The target is a class I SAM-dependent methyltransferase from Janibacter terrae.

Target sequence: MSDWGHRAGELSDEAIAAGEPTAWFERLYAEASSGAIGMPWSRTDPHPELARRAATRGPTLDGRAVVVGCGLAADVAFLAAQGWTTTGFDLSPSAIAEARRRHPALDLHVADLTDLPREWAGAFDLVVEIFTLQAVKARVRPTLATGVRSLLAPGGRRLAIQYRHDGSGSPQDGPPFAQTRDAMLALGQGLRLVSLDEVPGPLWVAEYTRDGDAPDR

Starting minibinder: MTPKEKALEALGERFKPLVTPQRWSMFEDEFNYSFSDETFLEELDDLFDLAVYFLPGVDPEDIAEEVESLR

Co-folded model of the target and the binder:
Amino acid sequence: MSDWGHRAGELSDEAIAAGEPTAWFERLYAEASSGAIGMPWSRTDPHPELARRAATRGPTLDGRAVVVGCGLAADVAFLAAQGWTTTGFDLSPSAIAEARRRHPALDLHVADLTDLPREWAGAFDLVVEIFTLQAVKARVRPTLATGVRSLLAPGGRRLAIQYRHDGSGSPQDGPPFAQTRDAMLALGQGLRLVSLDEVPGPLWVAEYTRDGDAPDR
Amino acid sequence: MTPKEKALEALGERFKPLVTPQRWSMFEDEFNYSFSDETFLEELDDLFDLAVYFLPGVDPEDIAEEVESLR
């Protein structure tokens, strides 16, 4: 029997206690790659809200997209199939190794939101972040959100999907940490909020935009 | 009801009262898009792992009992 669900809880607790709140993802994926547990989050389909929203918009000519915290890259594969020039990255080397095995043609990288390659600064017309920032405690999120913001080209858009806190229990109960409305606004600091939708799930689906270049105006 | 729908109902009857509404809602959401009606019975090991992850206050052996009963 696969056992990644129980193992994720143990590793997450240890990582949070150790002050390394994202390290548990790599340990979980590494254990799965060794065969000790089943492969976590093995979905092959994109998130339904990504798929639904992409159906109403295609990429512009030369449109570049990136998926932040891409895991096994189902969302990256989907965007590539829609015509985006896509990149995916995840902190976990083990997740990326498996994602490359599943998708040998995709542009996939090990990268840390706190120390991104300089060539990605302002490089992407679409930045997709699904369930990534909800995996860490609130005090770490502003640093990660700055990394996400840094990826946006002028006029670029960020699509964020997180679980929505429904008022029951503590917003500090996680991972995943369900997000309040104020938390979603804070994740978009430095960007213009285009929409913040309550979707069954319960989910927040947020779009933010970076203002276009101020050419000689 | 499909086997997927019966499974969610059975897990809910036993475990929904034992966790916060927030935890149950997140599990239910992940359940609905992680499994298809066509392959659900082939994916019961994945169901077990998903439930253990989202429902941490529930004894994994109790989850295993419910999942086994779905066969």

All structures and outcomes here are computed predictions, and none has been checked by experiment.

Q: Could the binder changes P21S and D29L together weaken the interaction with the target?

A: Unlikely; predicted binding stays similar. In the binder's second helix, P21 rests against target S168, while S21 hydrogen-bonds to target D166 and S168. L29 gives up the aspartate's hydrogen bond to target Y163, keeps its packing there and on G201, and reaches L203. Gains and losses may cancel. The starting design remains the reference, the best so far, on which each candidate is built.

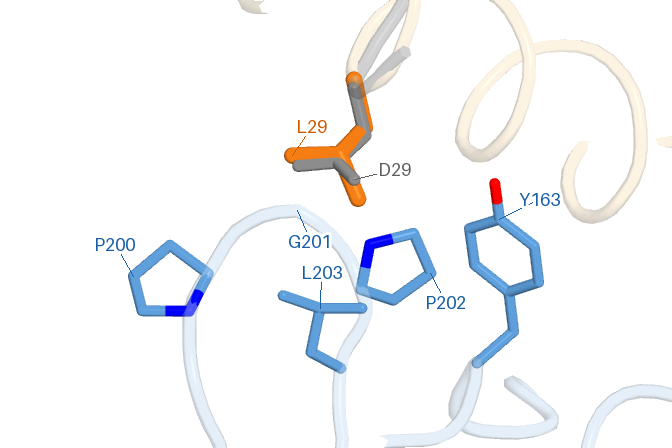
D29L beside target Y163, G201 and L203, with the old side chain gray, the new one orange and target residues blue. Throughout, dashed lines are the polar contacts of just the one model drawn; the description keeps to bonds found in a majority of the models.

Q: If the binder carried F54V, would its predicted binding get stronger?

A: No, it is expected to weaken instead. F54, in the binder's third helix, lies against target Y163 and P176. Valine makes no lasting contact, probably because it is too short to reach those rings. F54 stays.

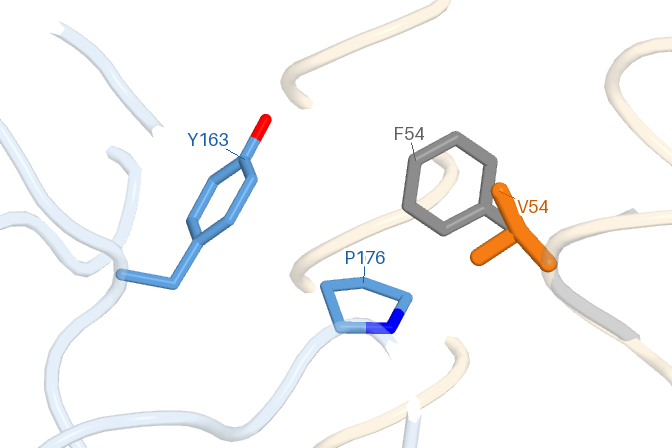
F54V with target Y163 and P176.

Q: Would R23L tighten or loosen the modelled grip on the target?

A: Loosen it, by prediction. R23, in the binder's second helix, forms a salt bridge with target D173 and hydrogen-bonds to the backbone of P175. Leucine's side chain can do neither, which may explain why this candidate cannot be placed reliably on the target.

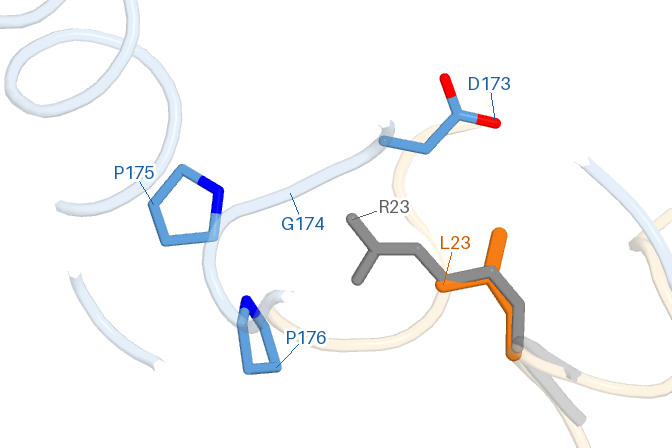
R23L near target D173, P175 and P176.

Q: Might the Y33P candidate be expected to bind more poorly?

A: Yes, poorer binding is expected. Binder Y33 nestles against target R43, H47 and P48, whereas the candidate has no trustworthy bound structure. Proline removes the aromatic ring and may also distort the second helix, since it lacks a backbone amide hydrogen.

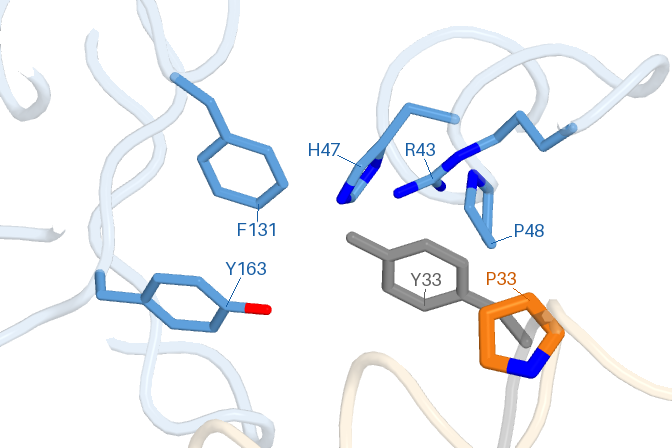
Y33P among target R43, H47, P48 and F131.

Q: Before D29R goes on an order sheet, is it predicted to hurt binding?

A: Yes, predicted binding suffers greatly. Binder D29 hydrogen-bonds to target Y163 and sits against G201; with arginine, no dependable pose emerges. A long, positive side chain probably fits badly in this spot.

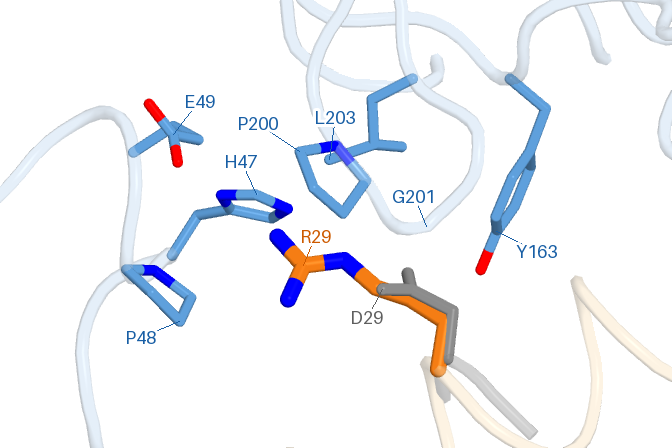
D29R near target Y163, G201 and L203.

Q: Relative to the reference, would D49M with Y53R be expected to raise or lower binding?

A: Lower it, most likely. In the binder's third helix, M49 trades the aspartate's contacts with target D3 and W4 for L28, Y29 and P40. Binder Y53 fits among target residues including W4, W24, W41 and P176, while R53 only grazes the surface. The binder shifts and loses its salt bridge to target D173. This pair alone cannot show which change is responsible.

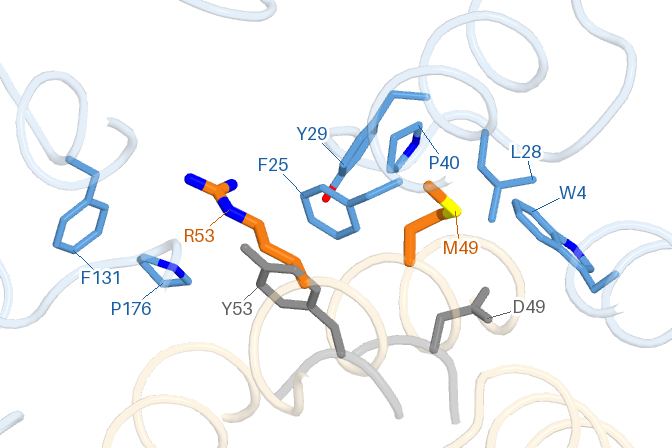
Y53R and D49M with target W4, L28, Y29, P40 and P176.

Q: Could D49N weaken the interaction with the target?

A: Unlikely; it is predicted to strengthen it. Binder D49 lies close to target D3, and both are negative. Asparagine is similar in size but neutral, so it plausibly relieves repulsion. It still touches target W4, though without the hydrogen bond to that residue's backbone, and binder V67 gains contact with target M1. D49N is carried into the reference.

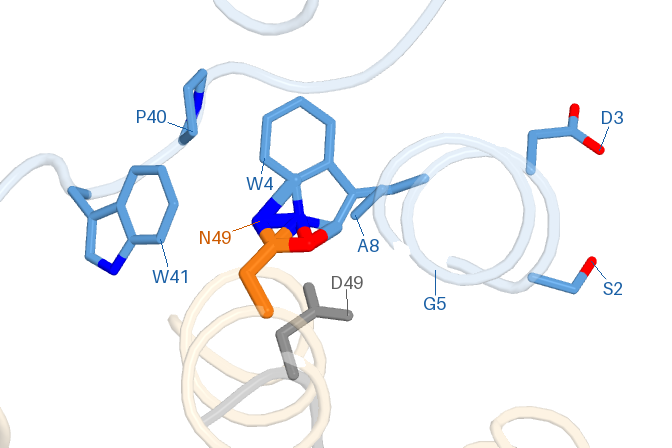
D49N beside target S2, D3 and W4.

Q: If this reference carried Y53R alone, would its modelled binding get stronger?

A: No, it is predicted to weaken. Here binder Y53 lies against target W24, P175 and P176. Arginine instead meets target W4 and G5 and hydrogen-bonds to the P175 backbone, while binder F54 loses contact with target Y163. An aromatic ring seems to suit this ring-rich patch better, so Y53R may also have contributed to the earlier pair's decline.

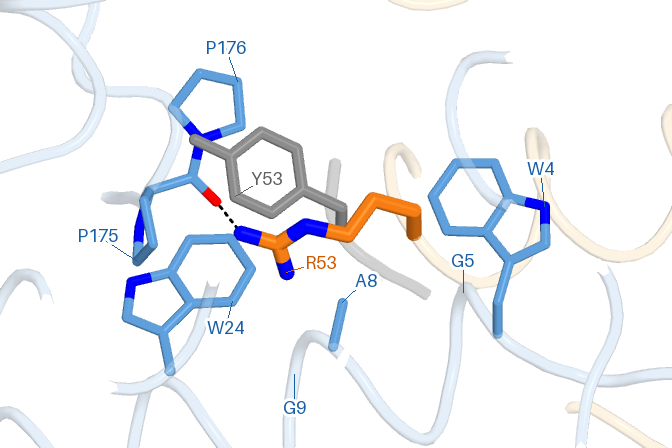
Y53R among target W4, W24, P175 and P176.

Q: Would M26L with D45W tighten or loosen the predicted grip?

A: Loosen it considerably, in the model. Binder M26, in the second helix, presses against target Y163 and P176, while binder D45, in the third, only brushes target M1 and G38. The candidate's placement is too uncertain to read new contacts. Branched leucine, bulky tryptophan or both could be at fault.

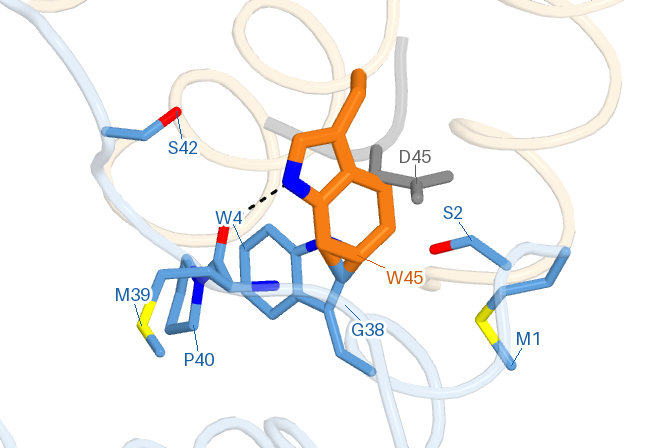
D45W near target M1, W4 and G38.

Q: Might a candidate with Q22N and E43H be expected to bind more poorly?

A: No; better binding is predicted. In the binder's second helix, N22 keeps glutamine's hydrogen bonds to the backbone of target R164 and D166, leaves A178, and adds a bond from its own backbone to D166. Binder R23 exchanges its salt bridge for bonds to the backbone of target D173 and P176. In the third helix, H43 skims target S42, where E43 has no stable contact. The shorter amide may fit the target loop more snugly, but neither change is tested alone. Both enter the reference.

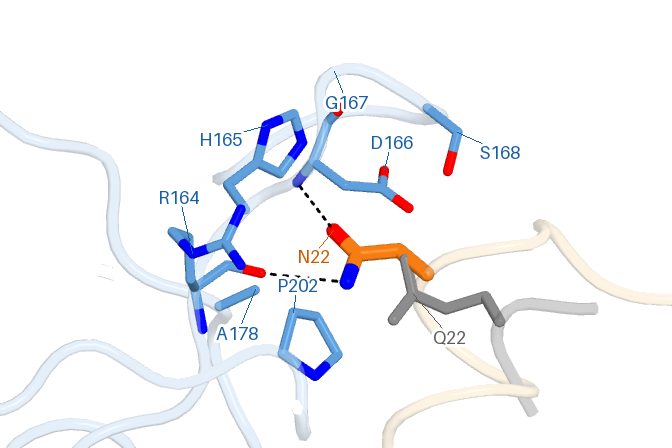
Q22N beside target R164, H165, D166 and S168.

Q: Before N22Y with Y53S is ordered, is the pair expected to hurt binding?

A: Yes, computed binding falls sharply. The pair removes both the amide that bonds to the backbone of target R164 and D166 and the ring that rests on target Y29, P175 and P176. No convincing bound arrangement appears, and either loss could be the cause.

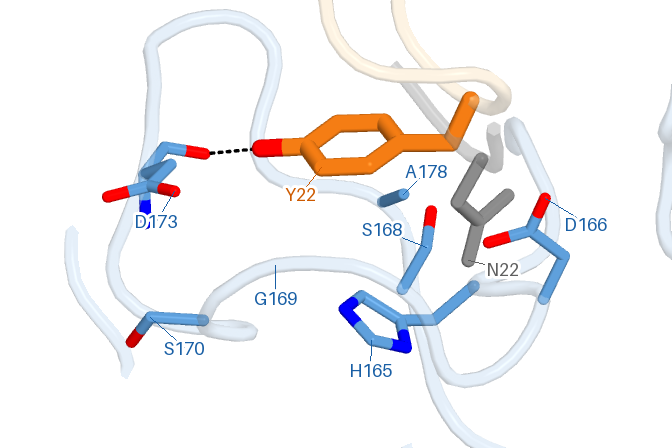
N22Y near target H165, D166 and S168.

Q: Relative to the reference, would D29I be expected to raise or lower binding?

A: Lower it, by a wide predicted margin. Isoleucine touches target G201 and L203 but loses both the hydrogen bond and the packing with Y163, and the binder moves. Leucine, tolerated alongside P21S, keeps that packing. Contact with target Y163 may therefore matter more than charge, and isoleucine's branching near the backbone may prevent it.

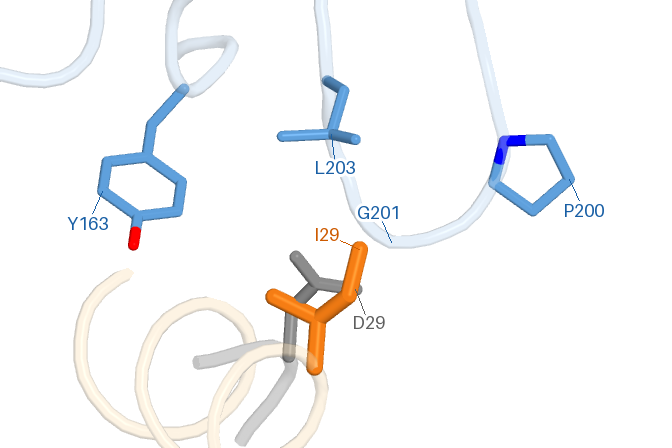
D29I with target Y163, G201 and L203.

Q: Could N22S with D45G weaken the interaction with the target?

A: Yes, a large weakening is predicted. Binder S22 holds on to target S168 but loses asparagine's bonds to R164 and D166. Binder D45 has no steady partner here, and G45 scarcely reaches target M1 and S2. The lost bonds are a plausible cause, though glycine may also destabilize the third helix.

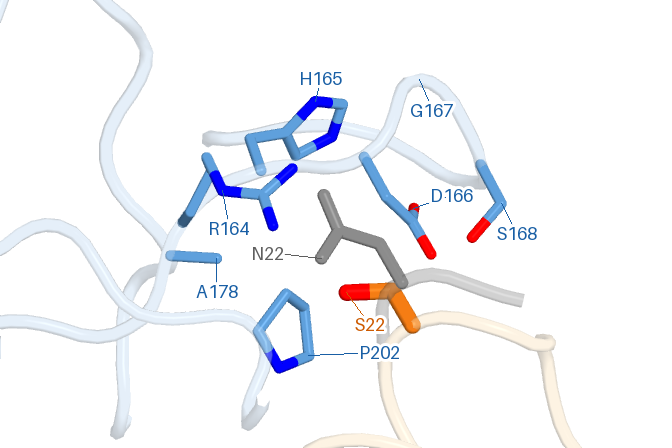
N22S beside target R164, D166 and S168.

Q: If the binder carried D46F and P56M, would its predicted binding get stronger?

A: No, weaker binding is expected. Third-helix F46 keeps the aspartate's contact with target W41 and adds S42. In a binder loop, M56 loses proline's faint touch on target F25. The binder repositions, and its N22 loses a backbone hydrogen bond to target D166. These contacts do not clearly single out either change.

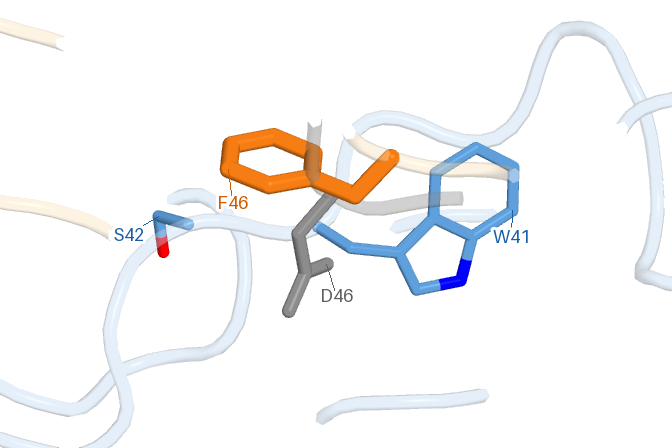
D46F with target W41 and S42, the old binder laid onto the new pose.

Q: Would L50M tighten or loosen the modelled grip?

A: Tighten it, according to the prediction. Direct contacts explain little: in the binder's third helix, leucine just grazes target P40 and methionine just grazes W41. However, the binder settles differently, bringing its L44 against target W4 and its D45 into a hydrogen bond with the backbone of target G38. The benefit may thus be indirect. L50M joins the reference.

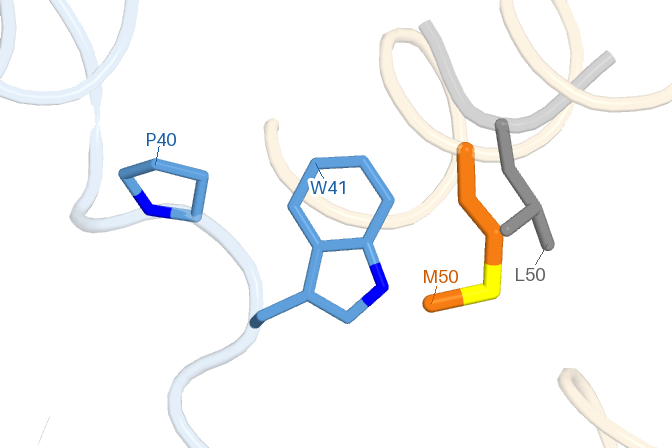
L50M near target P40 and W41.

Q: Might the V67L candidate be expected to bind more poorly?

A: No; predicted binding is similar. From the binder's fourth helix, valine and leucine both lean on target W4, suggesting that either nonpolar side chain serves. Binder E61 loses contact with target A8 at no apparent cost. The reference keeps V67.

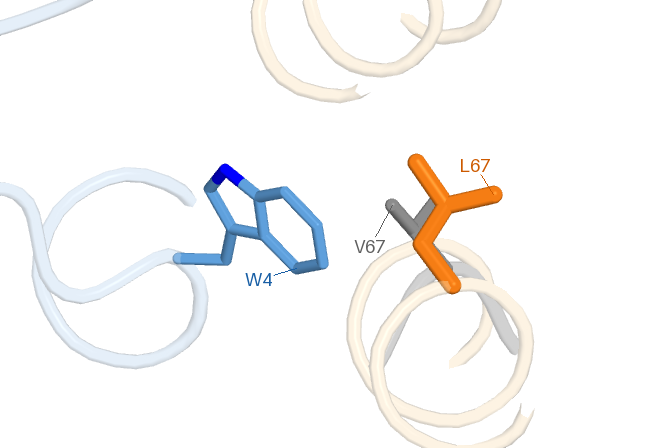
V67L beside target W4.

The best design overall carries Q22N, E43H, D49N and L50M. It is predicted to bind far better than the start, with a confidently modelled interface.

Final sequence: MTPKEKALEALGERFKPLVTPNRWSMFEDEFNYSFSDETFLEHLDDLFNMAVYFLPGVDPEDIAEEVESLR

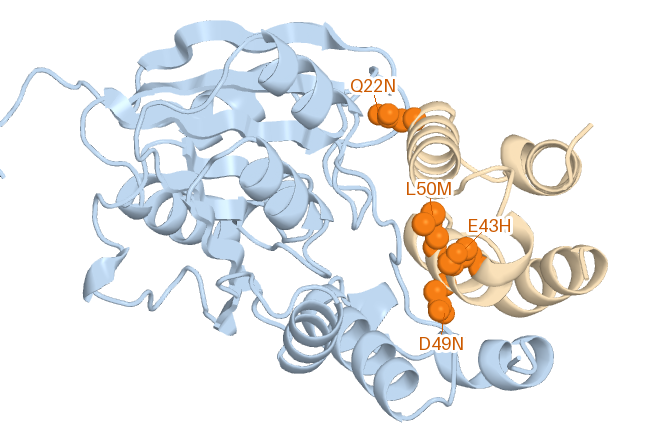
The final complex, with the target pale blue, the binder pale orange and side chains that differ from the start as orange spheres.

The predictions favor a binder whose second and third helices carry most of the interface. In the second, they favor an amide at 22 for the backbone of target R164 and D166, arginine at 23 for the target loop from D173 to P176, and tyrosine at 33 against target R43, H47 and P48. Binder M26, D29 and E30 gather around target Y163, a contact that appears worth preserving.

In the third helix, they favor aromatic rings at 53 and 54 around target P176, neutral asparagine over aspartate at 49, and methionine at 50. Binder L44, D45, F48 and the fourth helix cover target W4, with valine or leucine acceptable at 67.

The predictions argue against leucine at binder position 23, arginine or isoleucine at 29, proline at 33, arginine at 53 and valine at 54. Serine or tyrosine at 22 and the changes tried at 26, 45, 46 and 56 also look unfavorable, though that evidence comes only from paired changes.